The target, a recombinase family protein from Streptomyces: MSLILDVTSSVDKQSLLARRSAPASSGAAASGSRPGSAERSRQLRDLRLSILRSLTTGVPGQPRVGLYVLVKDNSSAGERRAVALACAGRAGFEVAETYVDDTWRSDPVSRFALARAYAALRRRDIHGLVVASQVDISPIDSVYEQELRRLWAAGGFLDLALDETRL

The starting design, an 88-residue minibinder: MSEKELMLSRLRIIKKGASKEAKPKLEEIIKAVEQPEPKVDKKVVRELKKLAERNEDAIMYFLDNVKYQYEFGGLGDSKLYRQFVDAL

Co-folded model of the target and the binder:
Amino acid sequence: MSLILDVTSSVDKQSLLARRSAPASSGAAASGSRPGSAERSRQLRDLRLSILRSLTTGVPGQPRVGLYVLVKDNSSAGERRAVALACAGRAGFEVAETYVDDTWRSDPVSRFALARAYAALRRRDIHGLVVASQVDISPIDSVYEQELRRLWAAGGFLDLALDETRL
Amino acid sequence: MSEKELMLSRLRIIKKGASKEAKPKLEEIIKAVEQPEPKVDKKVVRELKKLAERNEDAIMYFLDNVKYQYEFGGLGDSKLYRQFVDAL
Repeated sequence: MSLILDVTSSVDKQSLLARRSAPASSGAAASGSRPGSAERSRQLRDLRLSILRSLTTGVPGQPRVGLYVLVKDNSSAGERRAVALACAGRAGFEVAETYVDDTWRSDPVSRFALARAYAALRRRDIHGLVVASQVDISPIDSVYEQELRRLWAAGGFLDLALDETRL
Repeated sequence: MSEKELMLSRLRIIKKGASKEAKPKLEEIIKAVEQPEPKVDKKVVRELKKLAERNEDAIMYFLDNVKYQYEFGGLGDSKLYRQFVDAL
């Protein structure tokens, strides 16, 4: 099952009517409105969960994960780690290592510990990451989505203690 | 921010944490990317990749991301990204 699109899926039977509206039906019109904030958060959650299910369903054994923490200020790292750890425990994941990045390196591509996590994914030492919430990856939805897809391309899933729809 | 400026920002951060052996190669690449018309030496990129495969995880993540952005991230028309991808 494709994780990327919600085009409905199989029969999507309900949307079959989609009658097709040709995509250019209002080509001259302004591009219309973008999805509302809640709708976007649901789309991101659905993408993430689809990836997680595709990589864990039917796989024998306990997935191994890294905990990832982005330090935003001095006071929160231990709490965010503990929240991610509890999430991994509830999900039945084995925790292999904790990866911590400093807030002065906010762009995911520039984060040294995240790079180490990707190296562990490539070695298959871990199968995914668990974080406290979306903001440990990025508060910017497009950057976050790109990182979800990048994780997927590396064979890894992401789990959140607080999902994308919680505020 | 342009793709060039974004790449330079990432390279400069990575250089600060890079090993003694990787820093000169990163500096050479940065200087090439800074030019108005970048001409990145593919041999230096390949040498950097070989070095990074041993113990420079941030460099490997950067190189993987350049390839990802070129192939999937909307930068497939970038001459700058192509120069890196051609070396990888």

The site combines a target loop around Asp107 with helical stretches spanning Val109 to Arg122 and Gln146 to Ala153. It offers nonpolar side chains, including Val109, Phe112 and Ala115, among several arginines. The binder meets it with helix 4 and part of helix 1. All structures and outcomes here are computed predictions, with nothing measured at the bench. Each mutant carries a swap in the binder and is compared with the baseline, the best design up to that point.

Problem: What does N65H, on helix 4, do to the starting design?

Solution: The modelled interface deteriorates. Binder Asn65 rests against target Val109, whereas the histidine mutant cannot be placed reliably on the target. The ring may fit poorly where a small amide sat.

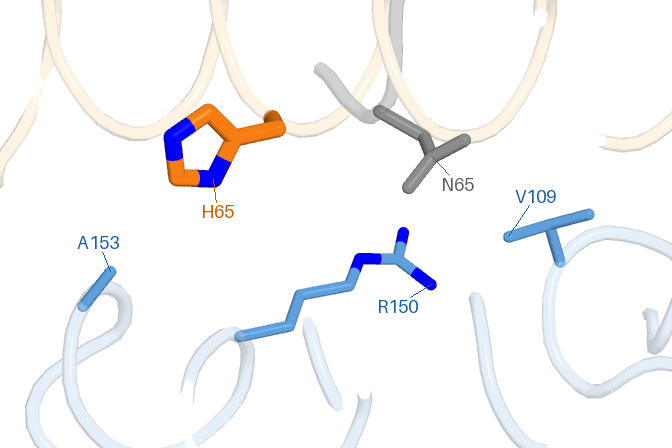
N65H beside target Val109, Arg150 and Ala153, with the old side chain in gray, the new one in orange and target residues in blue. These views use one predicted model apiece and draw its polar contacts as dashes; the text goes by what most predictions agree on, which may be fewer bonds.

Problem: How does D57I, also on helix 4, fare?

Solution: It is predicted to destabilize the complex. Binder Asp57 lies against target Ala115, Arg116 and Ala119, and with isoleucine no dependable binding arrangement emerges. Despite the neighboring alanines, a small acidic group may suit the surroundings of that arginine better than a branched hydrocarbon.

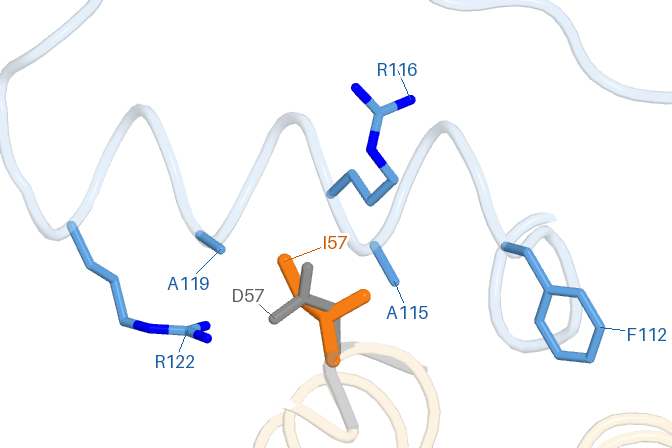
D57I with target Ala115, Arg116 and Ala119.

Problem: Y61N trades an aromatic ring on helix 4 for a short amide. What follows?

Solution: The swap is predicted to be damaging in this design. Binder Tyr61 touches target Pro108, Val109, Leu114, Ala115, Tyr118 and Arg150, with a hydrogen bond to Glu147 and a backbone hydrogen bond to Arg150. The mutant has no well-defined placement, suggesting that the starting design depends on this broad contact.

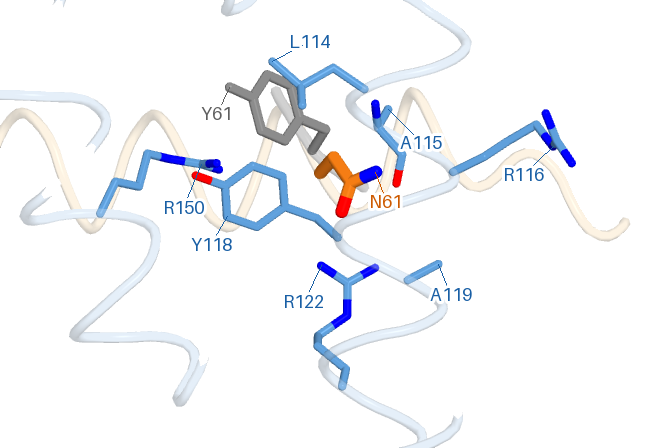
Y61N among target Leu114, Ala115, Tyr118 and Arg150.

Problem: What is the effect of G73N, in a binder loop?

Solution: The complex is predicted to be destabilized. Binder Gly73 has no lasting contact with the target, yet the mutant's docking becomes uncertain. Contacts do not explain this, though the loop may need the backbone freedom of glycine.

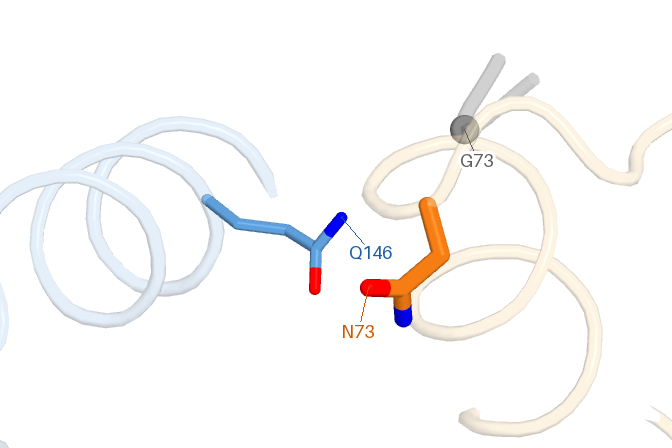
G73N shown with target Gln146.

Problem: Y61H puts a smaller aromatic ring on helix 4. How does it compare?

Solution: The computed interface deteriorates, so the starting design remains the baseline. Binder Tyr61 reaches from target Pro108 across to Arg150, but the histidine mutant finds no convincing position. Aromatic character alone seems insufficient to replace tyrosine here.

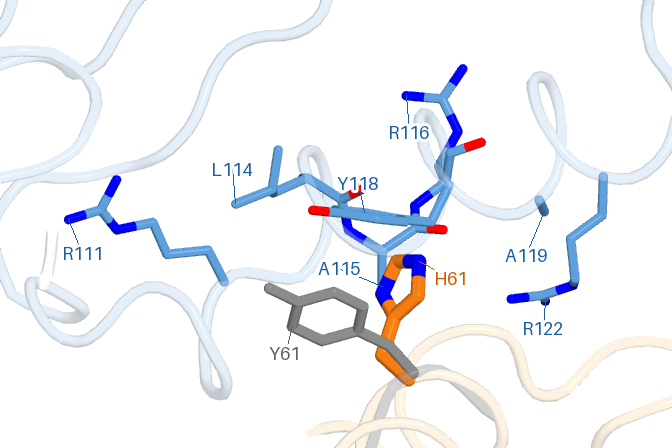
Y61H near target Leu114, Ala115 and Tyr118.

Problem: Y68F removes a hydroxyl from helix 4. What happens?

Solution: The modelled interface improves greatly, and this mutant becomes the baseline. Binder Phe68 lies against target Arg149 and Arg150, just as tyrosine did. Elsewhere, binder Ile13 gains contact with target Phe112, and binder Tyr61 loses its backbone hydrogen bond to target Arg150. Arginines offer a ring both hydrocarbon stems and flat, charged tips. Phenylalanine may use these without the cost of partly burying a hydroxyl.

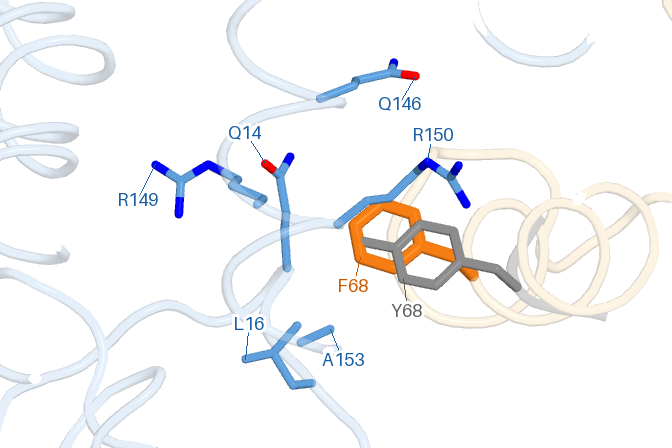
Y68F beside target Arg149, Arg150 and Ala153.

Problem: With Phe68 in place, what does A58L on helix 4 do?

Solution: It is predicted to be damaging. Binder Ala58 touches target Phe112, and leucine adds Ala115. However, binder Ile13 loses target Phe112, and binder Asp57 loses target Ala115. Binder Tyr61 also moves its hydrogen bond from target Glu147 to the Pro108 backbone. The branched side chain may crowd its neighbors.

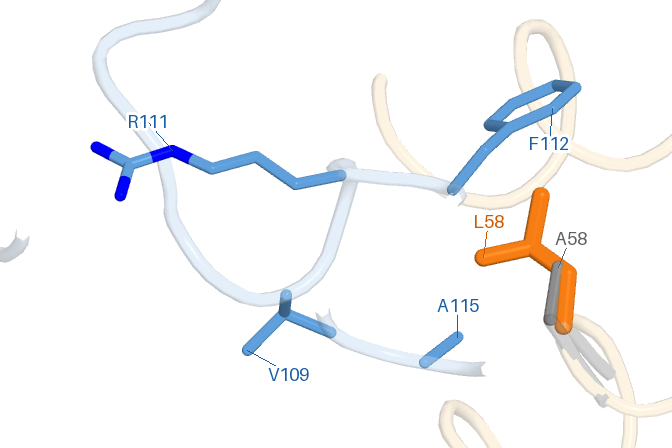
A58L with target Val109, Phe112 and Ala115.

Problem: How does A58M fare at the same position?

Solution: This swap is predicted to stabilize the complex and joins Y68F in the baseline. Binder Met58 keeps target Phe112 and also reaches Ser110 and Ala115. Binder Asp57 loses target Ala115 and Arg116, and binder Tyr61 changes partners as it did with leucine, but binder Ile13 now retains target Phe112. A flexible, unbranched chain probably fills this space more comfortably than leucine.

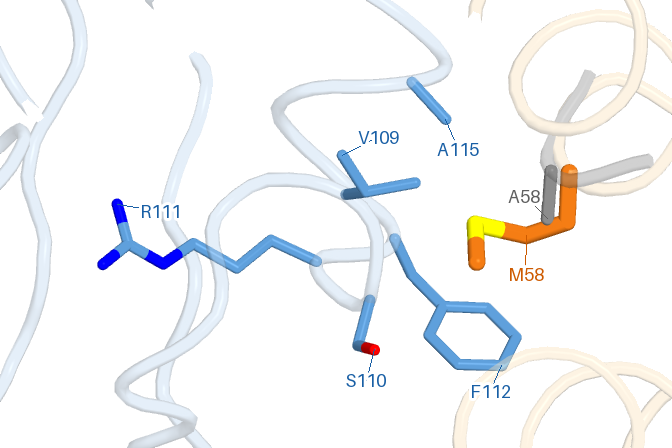
A58M with target Ser110, Phe112 and Ala115.

Problem: N65Y adds a large ring to helix 4. What is the result?

Solution: The predicted interface deteriorates. Binder Tyr65 touches target Val109 and Arg150, as asparagine does in the baseline. Binder Phe68 picks up target Leu17, while binder Ile13 loses target Arg105. Together with N65H, this suggests that a compact side chain fits here better than a ring.

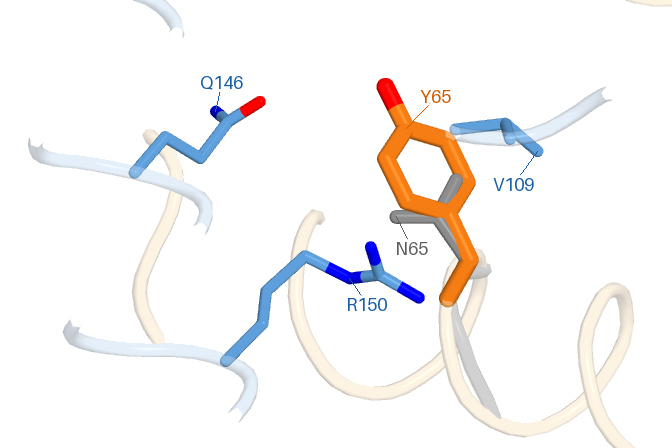
N65Y near target Val109, Gln146 and Arg150.

Problem: What happens when F68Y restores the hydroxyl, now alongside binder Met58?

Solution: The swap is predicted to destabilize the complex severely. Binder Phe68 contacts target Arg149, Arg150 and Ala153, while tyrosine keeps only Arg150 and Ala153. Tyrosine did reach target Arg149 in the starting design, so that loss is unlikely to be the whole reason. An unfavorable environment for the hydroxyl would fit both comparisons.

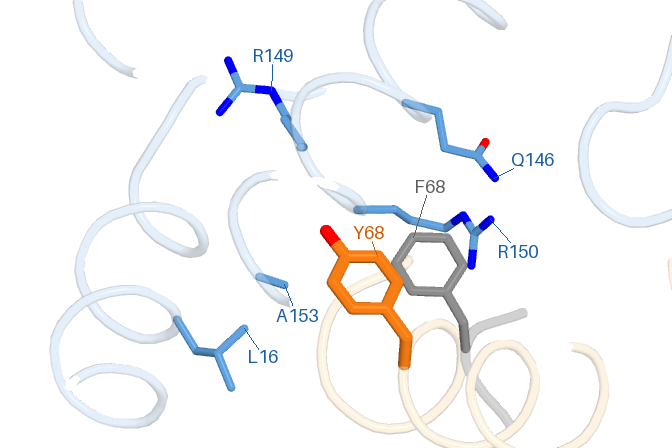
F68Y beside target Arg149, Arg150 and Ala153.

Problem: M60Q makes a helix 4 side chain more polar. How does the design respond?

Solution: Its modelled interface deteriorates. Both methionine and glutamine lean on target Arg122, and binder Asn65 even gains a hydrogen bond to target Arg150. The contacts give no clear cause, although methionine may be a better match for the arginine's hydrocarbon stem.

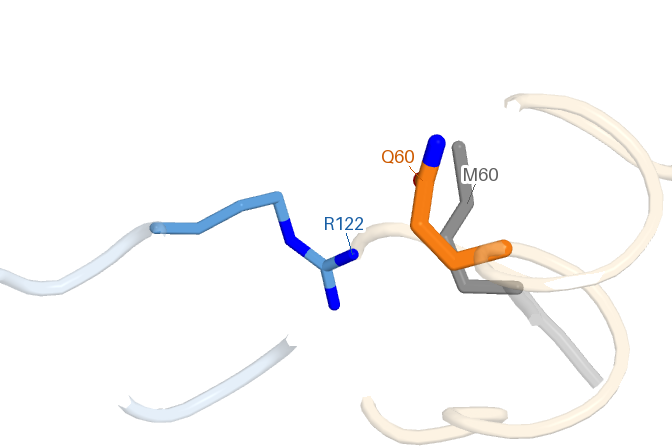
M60Q next to target Arg122.

Problem: What does Y61I, a branched nonpolar swap on helix 4, do?

Solution: It is predicted to be highly damaging. In this baseline, binder Tyr61 hydrogen-bonds to target Arg150 and the Pro108 backbone while covering the nonpolar patch around Ala115. The isoleucine mutant has no reliable docking geometry. Its side chain cannot form hydrogen bonds, and its shape may also be a poor fit.

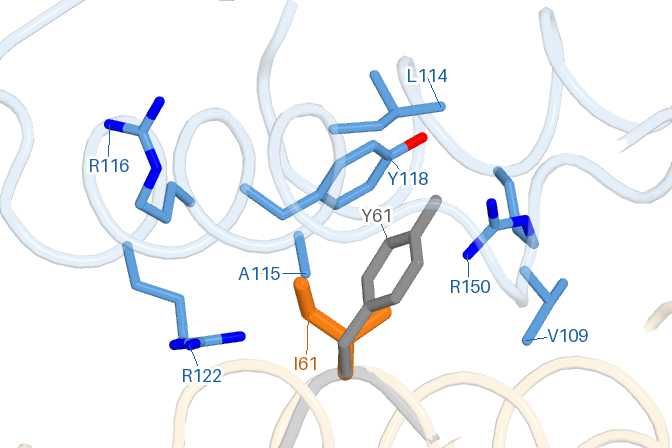
Y61I among target Val109, Ala115, Tyr118 and Arg150.

Problem: Q69N shortens an amide side chain on helix 4 by one carbon. What is the effect?

Solution: The computed interface deteriorates sharply. Either residue hydrogen-bonds to target Gln146, but the mutant sits differently on the target. Binder Asp57 gains target Ala115, binder Met58 gains target Arg111, and binder Tyr61 bonds to target Glu147. Keeping the Gln146 bond with a shorter reach may pull the binder into a less favorable position.

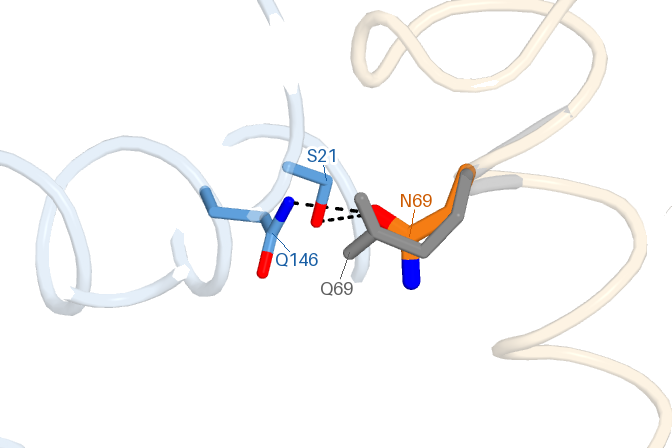
Q69N with target Ser21 and Gln146.

Problem: How does Y61N fare in a baseline carrying Phe68 and Met58?

Solution: Here it is predicted to be advantageous, and the mutant becomes the baseline. Binder Asn61 gives up much of tyrosine's broad coverage but still touches target Ala115 and hydrogen-bonds to Arg150. Its bond to the target backbone goes to Val109 in place of Pro108. Binder Asp57 regains target Arg116, binder Met58 gains target Arg111, and binder Ile13 loses target Phe112.

The same swap was predicted to harm the starting design. Perhaps Y68F and A58M now hold the binder well enough for a small polar residue to serve, though their separate roles in this reversal are untested.

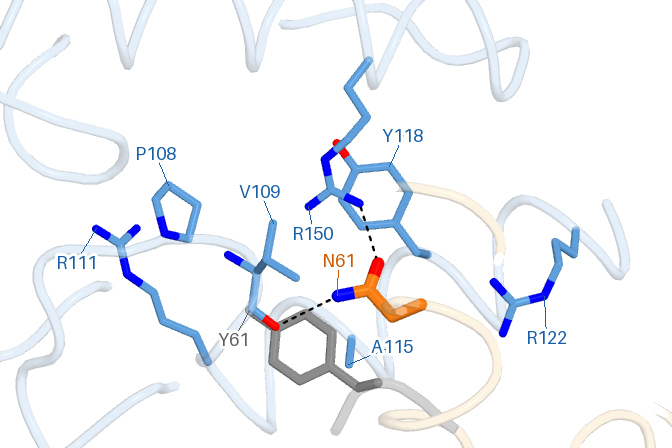
Y61N with target Pro108, Val109, Ala115 and Arg150.

Problem: F62N replaces the next residue along helix 4 with asparagine too. What follows?

Solution: The complex is predicted to be strongly destabilized. Binder Phe62 only grazes target Val109, yet the mutant cannot be positioned with any certainty. So slight a contact hardly explains the result, and the ring may instead support the binder's own fold.

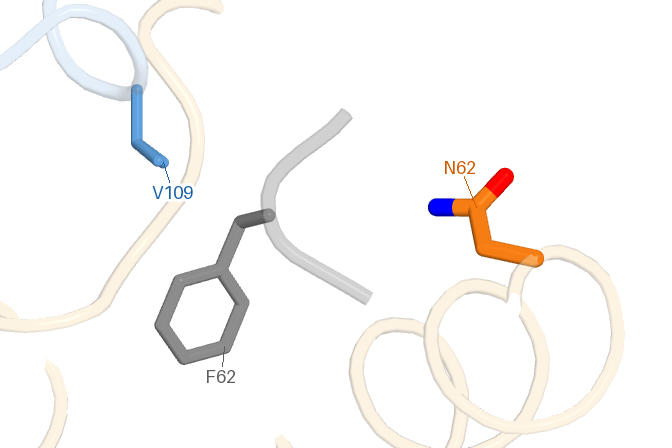
F62N near target Val109.

Problem: What happens when F68E places a negative charge on helix 4?

Solution: The modelled interface deteriorates drastically. Binder Phe68 sits against target Arg149, Arg150 and Ala153, whereas glutamate yields no trustworthy model of the complex. An acid might seem a natural partner for arginines, but this patch appears to prefer a flat, nonpolar surface, consistent with the tyrosine comparisons.

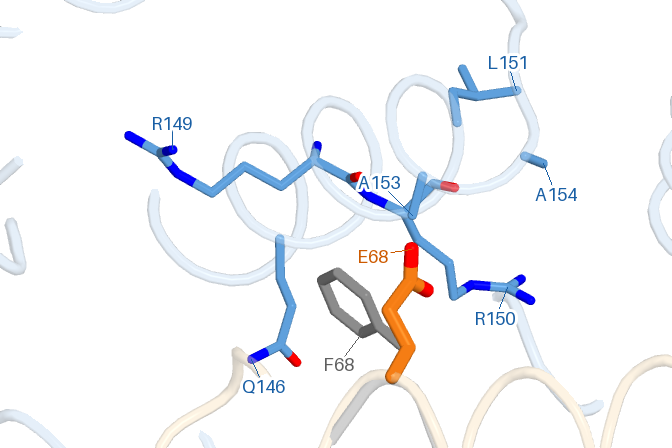
F68E beside target Arg149, Arg150 and Ala153.

Problem: How does R82K, on helix 5, affect the design?

Solution: It is predicted to be tolerated, with essentially no change, and the baseline keeps Arg82. Neither side chain makes a persistent contact with the target. Preserving the positive charge outside the interface probably disturbs little.

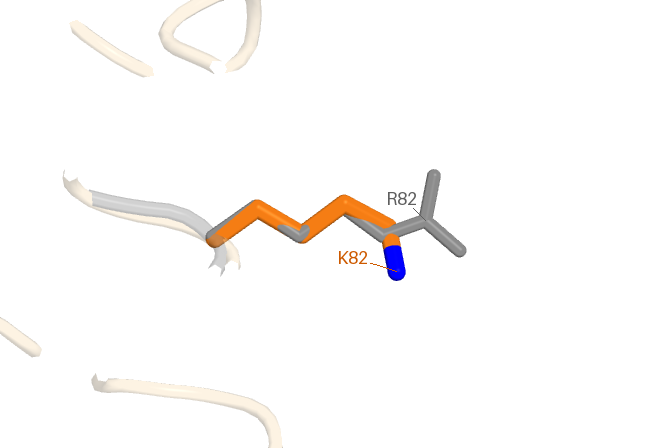
R82K, with no target residue close enough to be drawn.

Problem: What does R10Y do on helix 1?

Solution: The swap is predicted to be damaging and is not kept. Binder Arg10 forms a salt bridge with target Asp107 and touches Val109. Tyrosine contacts both and hydrogen-bonds to the aspartate, while binder Ile13 loses target Arg105. A neutral hydrogen bond seems an incomplete substitute for the charge pair.

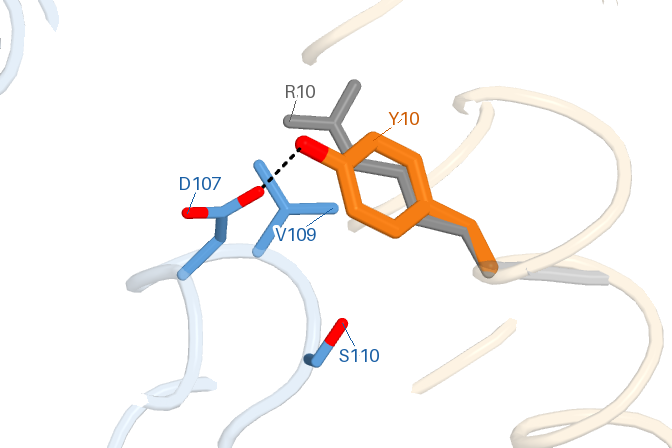
R10Y with target Asp107, Val109 and Ser110.

The best design overall carries A58M, Y61N and Y68F, and its modelled interface is well defined and greatly improved over the start. Its sequence is: MSEKELMLSRLRIIKKGASKEAKPKLEEIIKAVEQPEPKVDKKVVRELKKLAERNEDMIMNFLDNVKFQYEFGGLGDSKLYRQFVDAL

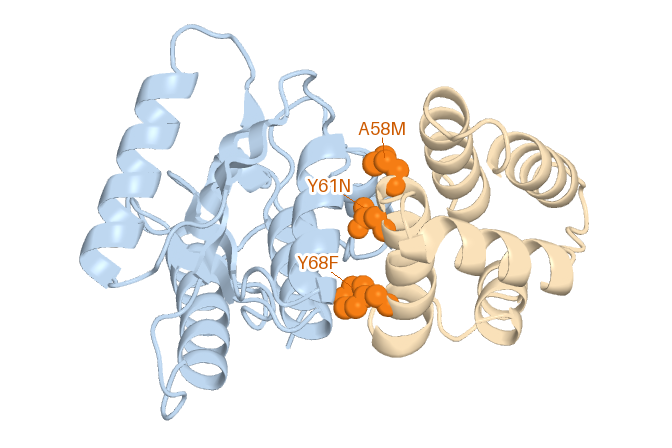
The whole final complex, with the target in pale blue, the binder in pale orange and the side chains changed by A58M, Y61N and Y68F as orange spheres.

Against this target, the predictions favor an interface carried mainly by binder helix 4. Its clearest nonpolar preference is Phe68, against target Arg149, Arg150 and Ala153. Flexible methionines suit binder position 58, beside target Phe112 and Ala115, and binder position 60, beside target Arg122. At binder position 61, the predictions favor asparagine bonding to target Arg150 and the Val109 backbone when binder Met58 and Phe68 are present, but tyrosine in the starting design.

Around these, the predictions favor keeping binder Arg10 paired with target Asp107, binder Asp57 near target Arg116, and the full reach of binder Gln69 toward target Gln146. Binder Ile13 touches target Arg105 and Ser110, and binder Asp64 forms a salt bridge with target Arg122, though no mutant tests either position.

In the binder, the predictions argue against a hydroxyl or acid at 68, leucine at 58, isoleucine at 57 or 61, and rings at 65. They also favor retaining Phe62 and Gly73, even though these make little or no contact with the target.